Mutating a nanobody against a bacterial UPF0235 protein

A serine at the end of a strand marks this site on the bacterial UPF0235 protein SAMN05660330_00324, its small hydroxyl ringed by polar side chains from the starting nanobody. All structures here are computed rather than measured, as is every judgment that a mutation raises, lowers or preserves binding.

Target sequence: MPYLQSCKNGGVILELHVQPKASRTQISGLYGERLKVAVGSPPVDGKANKEIVSFFAKLLGVSKKNVEVVSGHKSRQKVVAVAGVAETAVRAQVKESMSCAG

Starting nanobody: QVQLVESGGGLVQAGGSLRLSCAASGFTISGRHNHWYRQAPGKEREWVAAIIEILGGPHYADSVKGRFTISRDNAKNTVYLQMNSLKPEDTAVYYCNVAEGGGGGYGPEYWGQGTQVTVSS

Numbering runs sequentially along each chain, without an antibody scheme. The serine is target Ser71, which hydrogen-bonds to binder Tyr37, Asn97 and Glu109. The binder's CDR1 lies against the same strand, CDR2 covers a nonpolar patch around target Ile13 and Ala81, and the glycine-rich CDR3 reaches toward target Lys50 and His73. Each variant is made from the parent, the best design so far, and compared with it.

When p.Leu55Asp is introduced into the parent, predicted binding is greatly weakened. This CDR2 leucine rests against target Cys7, Ile13, Ala81 and Ala83, whereas the variant has no reliable pose. A short, charged side chain probably suits that greasy surface poorly, since it must shed water with little in return.

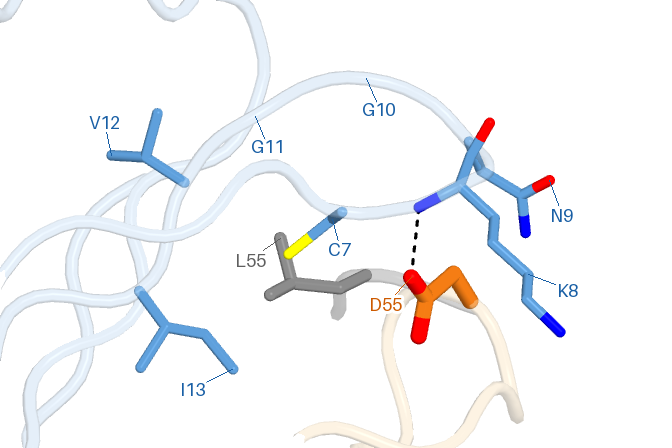
The p.Leu55Asp mutation near target Cys7 and Ile13, with the old side chain gray, the new one orange and target residues blue. The close-ups each come from a single predicted structure, whose polar contacts are dashed; a bond that most other predictions lack is treated as absent in the text.

In our computational screen, the CDR3 set p.Asn97Phe, p.Gly105Tyr, p.Pro108Ser and p.Glu109Gln is predicted to weaken binding. In the parent, Asn97 and Glu109 hydrogen-bond to target Ser71, the Gly105 backbone bonds to target Asn49 and His73, and Pro108 grazes His73. Phenylalanine cannot replace the asparagine's bond, but the variant's placement is uncertain and no single mutation can be blamed.

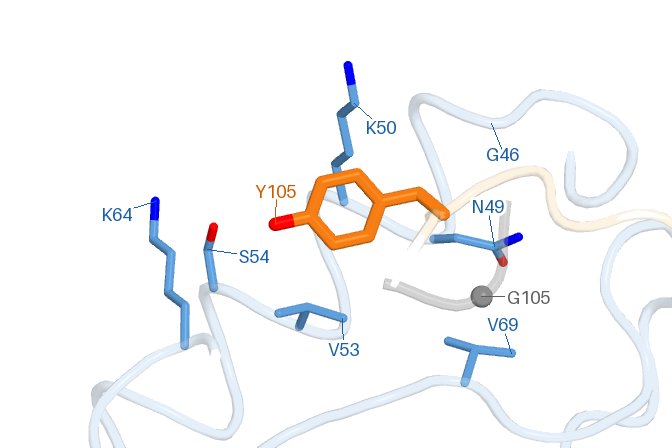
The p.Gly105Tyr mutation near target Asn49, Lys50 and Val53, with the variant laid onto the parent's pose.

Combining p.Leu55Arg with p.Tyr106Leu sharply weakens predicted binding. No dependable pose remains to show what replaces Leu55 on the nonpolar patch, or the CDR3 tyrosine against target Gly46 and Lys50. Both charges have now fared badly at binder position 55, suggesting a need for hydrocarbon there, although losing the tyrosine may contribute.

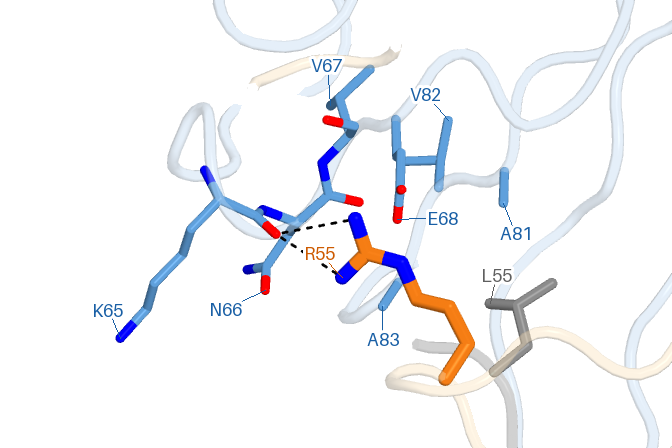
The p.Leu55Arg mutation beside target Ala81, Val82 and Ala83.

When p.His33Tyr and p.Glu109His enter the parent, modelled binding declines steeply. His33 in CDR1 hydrogen-bonds to target Glu68 and leans on Val70, while binder Glu109 bonds to target Ser71 and the backbone of Gly72 and His73. The variant cannot be placed with confidence. A histidine may be a poor substitute for a carboxylate along that loop, but the two mutations are not separated.

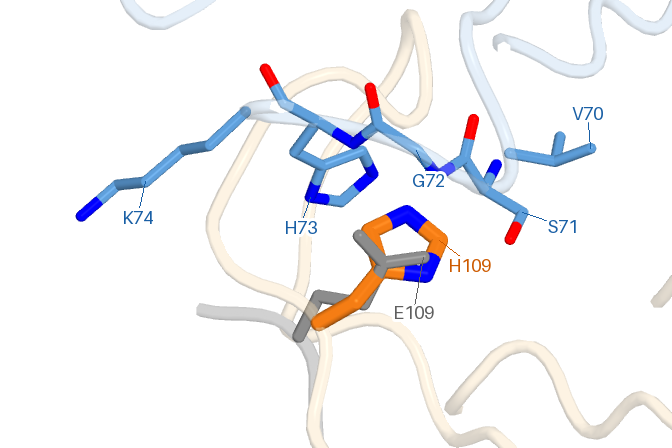
The p.Glu109His mutation near target Ser71, Gly72 and His73, with the variant laid onto the parent's pose.

With the CDR1 pair p.His33Met and p.His35Tyr, predicted binding is weakened. Both histidines lie against target Val70, with His35 bonding to its backbone and His33 to target Glu68. Methionine cannot donate a comparable bond, and tyrosine places its donor farther out. Either could matter, and the variant offers no trustworthy pose to decide between them.

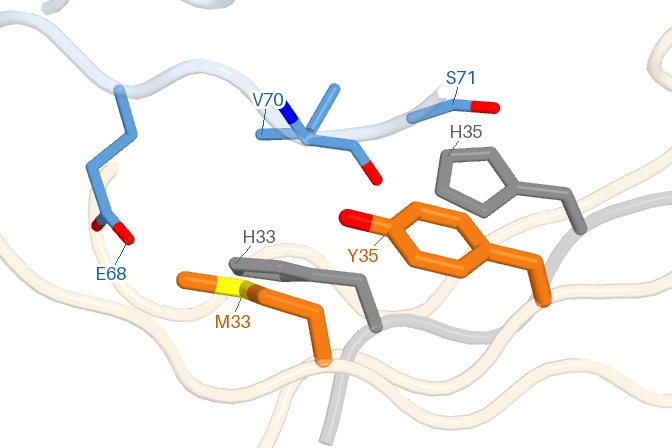
The p.His33Met and p.His35Tyr mutations beside target Glu68, Val70 and Ser71.

The screen predicts that p.His33Leu, p.Gly104Met, p.Pro108Asn and p.Glu109His together weaken binding considerably. Binder Gly104 only brushes target Val53 and Val69, and Pro108 has a similarly light hold on His73. The polar contacts of binder His33 and Glu109 therefore seem the likelier losses, though the variant's pose is unresolved.

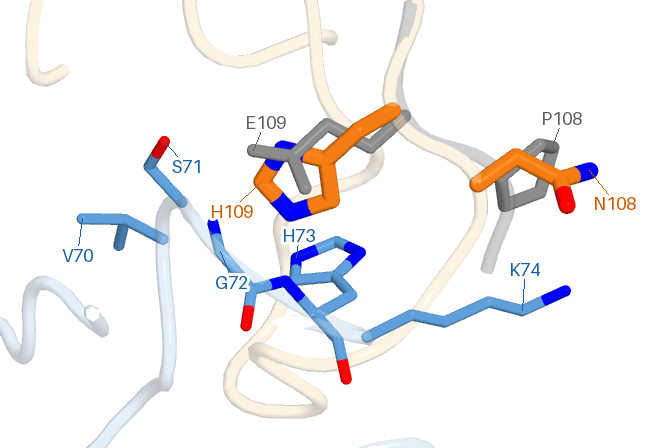
The p.Glu109His and p.Pro108Asn mutations near target Ser71 and His73, with the variant laid onto the parent's pose.

On its own, p.Gly105Pro weakens computed binding. The glycine's backbone hydrogen-bonds to target Asn49 and His73, and the proline variant finds no convincing pose. Proline lacks an amide hydrogen and restricts backbone angles, so it may distort this part of CDR3.

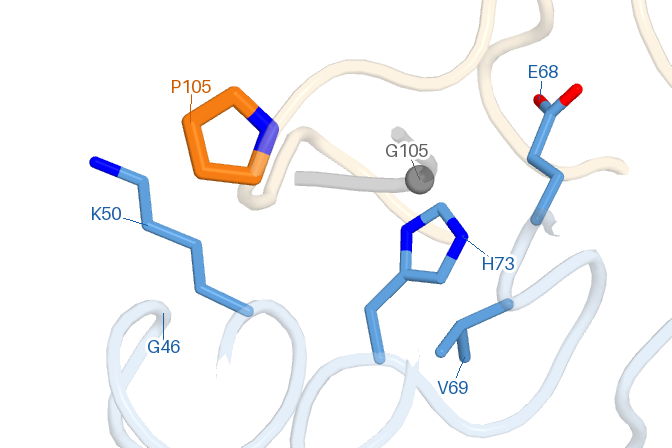
The p.Gly105Pro mutation near target Gly46, Lys50 and His73, with the variant laid onto the parent's pose.

When p.Glu100Met, p.Gly101Asn, p.Gly102Leu and p.Gly107Asn are introduced, predicted binding falls a long way. Binder Glu100 and Gly101 make only glancing contacts, but the backbones of Gly102 and Gly107 bond to target Glu68 and His73, respectively. Replacing several glycines at once may reshape CDR3, though without a credible pose the cause stays open.

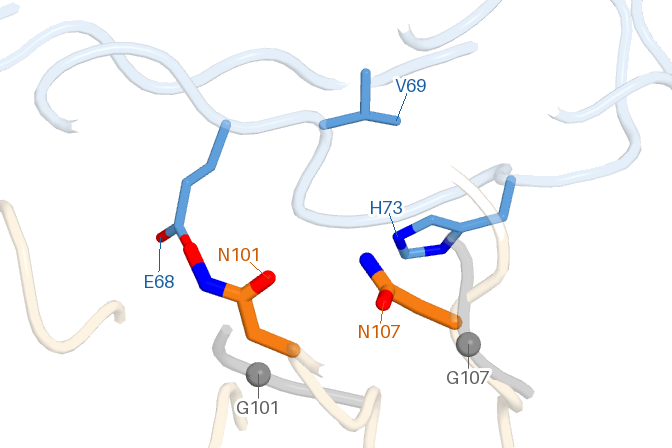
The p.Gly107Asn and p.Gly101Asn mutations near target Glu68, Val69 and His73.

With p.Gly101Pro and p.Gly103Asn added to the parent, predicted binding is improved. Pro101 skims target Glu68, as the glycine did. Binder position 103, previously without steady contact, now lightly meets target Val53, Lys64 and the strand from Val67 to Val69. Proline may steady the loop while asparagine extends its reach, but neither is tested alone. Both are carried forward in the new parent.

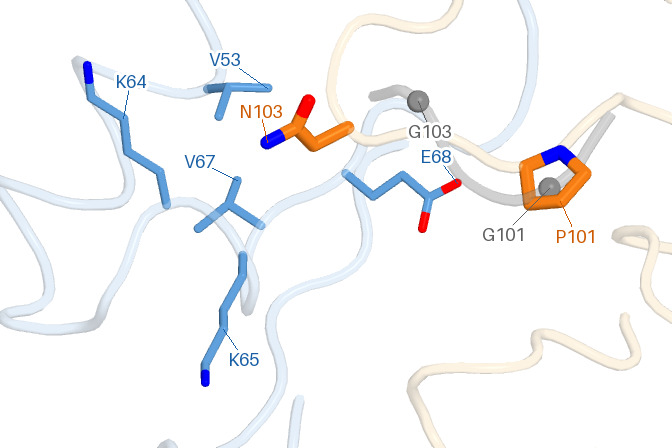
The p.Gly103Asn and p.Gly101Pro mutations near target Val53, Lys64 and Glu68, with the old binder laid onto the new pose.

In the screen, p.Gly104Ser is predicted to leave binding essentially unchanged. The current parent's Gly104 backbone bonds to target Asn49, whereas serine merely grazes Lys50. That bond appears dispensable, and the parent stays.

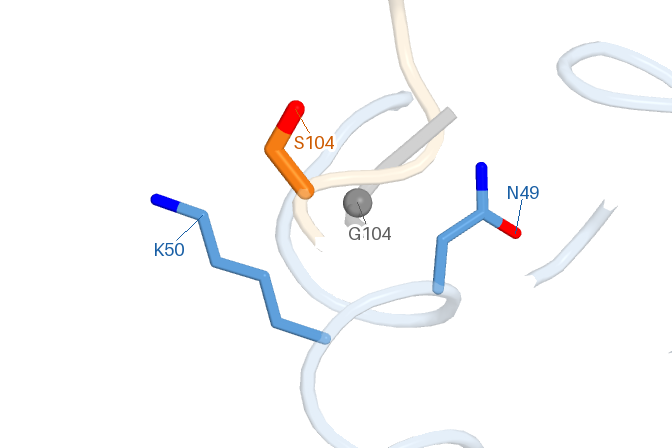
The p.Gly104Ser mutation beside target Asn49 and Lys50.

The mutation p.Asn103His leaves modelled binding about the same. Histidine trades the asparagine's scattered light contacts for a seat against target Lys65, and framework Glu44 gains a salt bridge with target Arg34. These changes bring no clear net benefit, so asparagine is retained.

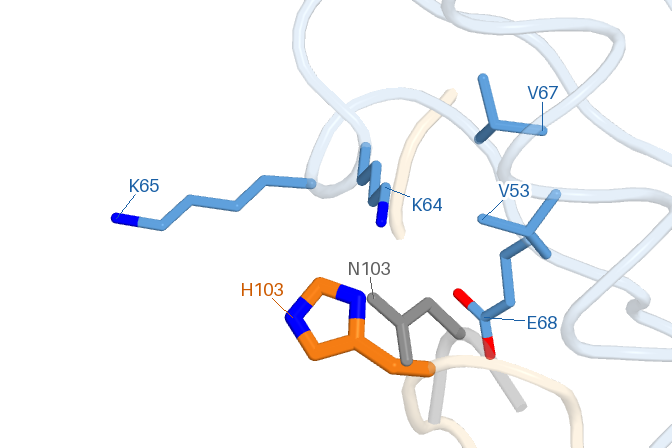
The p.Asn103His mutation near target Lys64, Lys65 and Glu68.

When p.His35Trp is introduced into the parent, predicted binding improves. Tryptophan keeps the hydrogen bond to the backbone of target Val70 and the contacts with Val70 and Ser71, and it also reaches Val79. Like histidine, and unlike the tyrosine tried earlier, it has a ring NH, which probably preserves the bond while the larger ring covers more nonpolar surface. This variant becomes the parent.

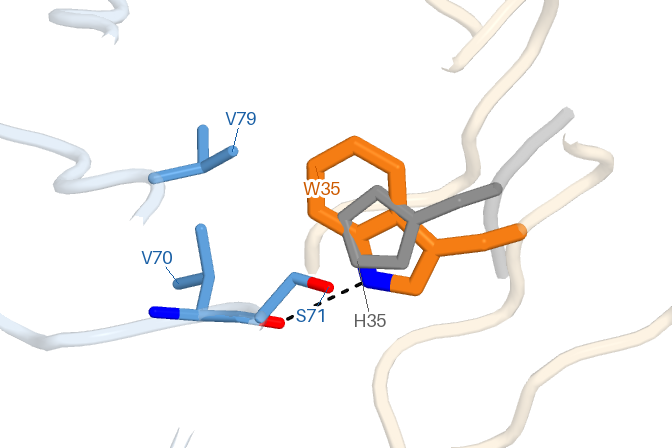
The p.His35Trp mutation against target Val70, Ser71 and Val79.

With p.Gly104His, p.Tyr106Trp, p.Gly107Glu and p.Glu109Asn, computed binding is weakened. His104 brushes target Lys50 in place of Asn49, and the other three new residues make no lasting contact. Gone are the tyrosine's packing against target Gly46 and Lys50, the Gly107 bond to His73, and the Glu109 network around Ser71. Framework Trp47 also leaves target Ile13. Binder Asn103 gains a bond to the backbone of target Val67 and contact with Glu68, apparently too little to compensate. The parent stands.

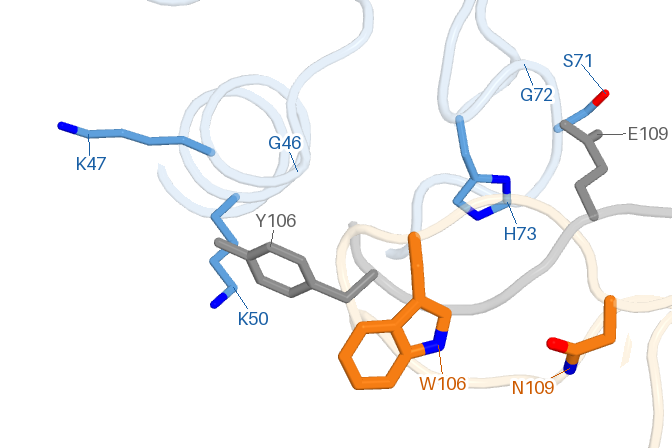
The p.Glu109Asn and p.Tyr106Trp mutations near target Gly46, Lys50, Ser71 and His73.

Our screen predicts that p.Gly105Arg leaves binding roughly where it is. In this parent the glycine only just reaches target Asn49. Arginine finds no steady partner, and binder Tyr106 slips off target Lys50. The position evidently has room for a long side chain, so the earlier proline result may reflect backbone constraint more than size. The mutation is not kept.

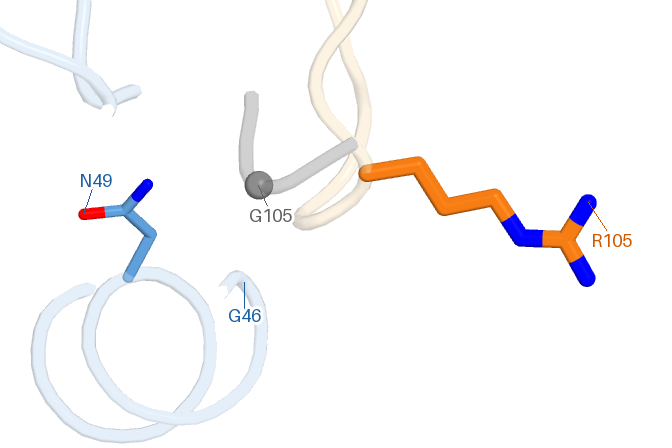
The p.Gly105Arg mutation near target Gly46 and Asn49.

The mutation p.Gly107Leu strengthens predicted binding. The glycine's backbone bond to target His73 gives way to a faint leucine contact, which does not itself explain the gain. Elsewhere, binder Asn103 settles against target Lys64 and bonds to its backbone, and binder Gly105 bonds to target Asn49. Binder Trp47 loses target Gln5, and Tyr106 loses Lys50. Leucine may favor a better-fitting CDR3 shape, and it passes into the next parent.

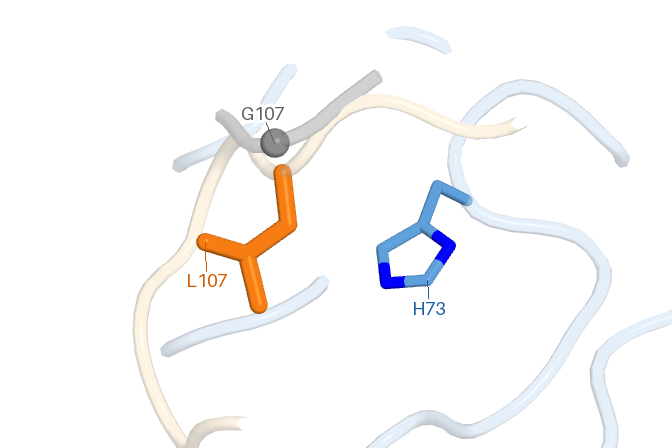
The p.Gly107Leu mutation beside target His73.

When p.Glu53Val, p.Ile54Leu, p.Gly105Arg and p.Pro108Asn are introduced together, modelled binding improves. In CDR2, position 53 stays clear of the target, while Leu54 contacts target Ala81 and Ala83 where isoleucine met Glu68 and Ala81. Arg105 gives up the backbone bond to target Asn49 and brushes Gly46 and Lys50, and Asn108 comes just within reach of His73. Binder Asn103 gains packing against target Val53 and a bond to the Val67 backbone, though its packing against Lys64 lapses, as does a bond from binder Glu109 to target His73. A better nonpolar fit in CDR2 is plausible, but the credit belongs to the set, which is kept.

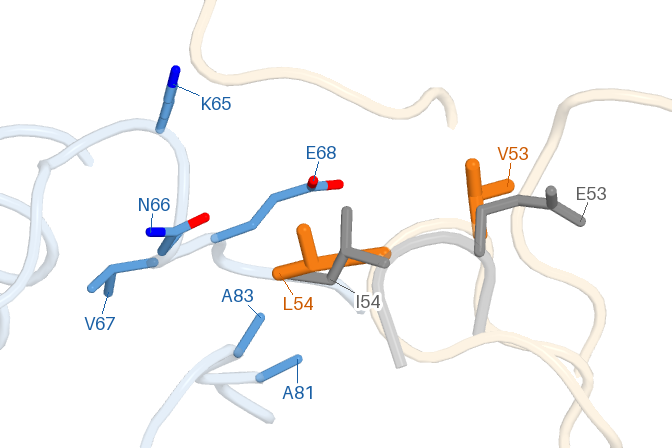
The p.Ile54Leu and p.Glu53Val mutations near target Glu68, Ala81 and Ala83.

This last variant is the best overall, with a confidently modelled interface and predicted binding far better than at the start. It carries p.His35Trp, p.Glu53Val, p.Ile54Leu, p.Gly101Pro, p.Gly103Asn, p.Gly105Arg, p.Gly107Leu and p.Pro108Asn.

Final nanobody: QVQLVESGGGLVQAGGSLRLSCAASGFTISGRHNWWYRQAPGKEREWVAAIIVLLGGPHYADSVKGRFTISRDNAKNTVYLQMNSLKPEDTAVYYCNVAEPGNGRYLNEYWGQGTQVTVSS

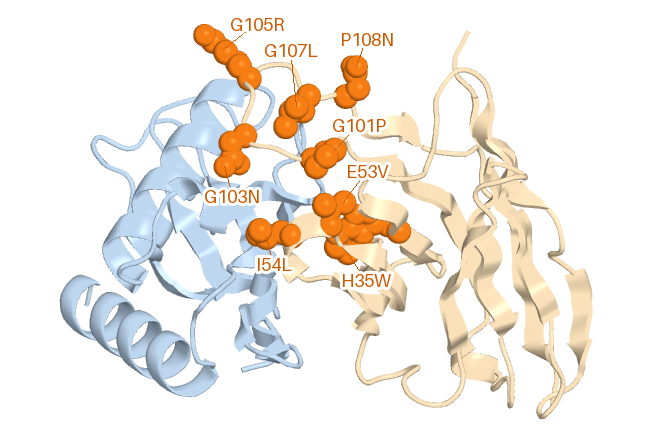
The final complex, with the target pale blue, the binder pale orange and side chains that differ from the start as orange spheres.

The predictions favor a binder that meets the target's Glu68 to His73 stretch with well-placed hydrogen bonds: His33 to Glu68, Tyr37 to Ser71, and the Glu109 carboxylate to Ser71 and the following backbone. Binder position 35 does best with a broad ring that can also donate to the backbone of target Val70. The patch formed by target Ile13, Ala81 and Ala83 calls for aliphatic side chains at binder positions 52, 54 and 55. At the margins, binder His59 covers target Cys7, Trp47 meets Ile13 and Glu15, and Glu44 pairs with Arg34.

In CDR3, the models favor Pro101 together with Asn103, which reaches the backbone of target Lys64 and Val67, and leucine at 107 beside target His73. Binder Gly102 keeps its backbone bond to target Glu68, while positions 104 and 105 allow some variation. The predictions argue against charge at binder position 55 and proline at 105. They also discourage replacing His33 or Glu109, although those residues were only ever changed alongside others.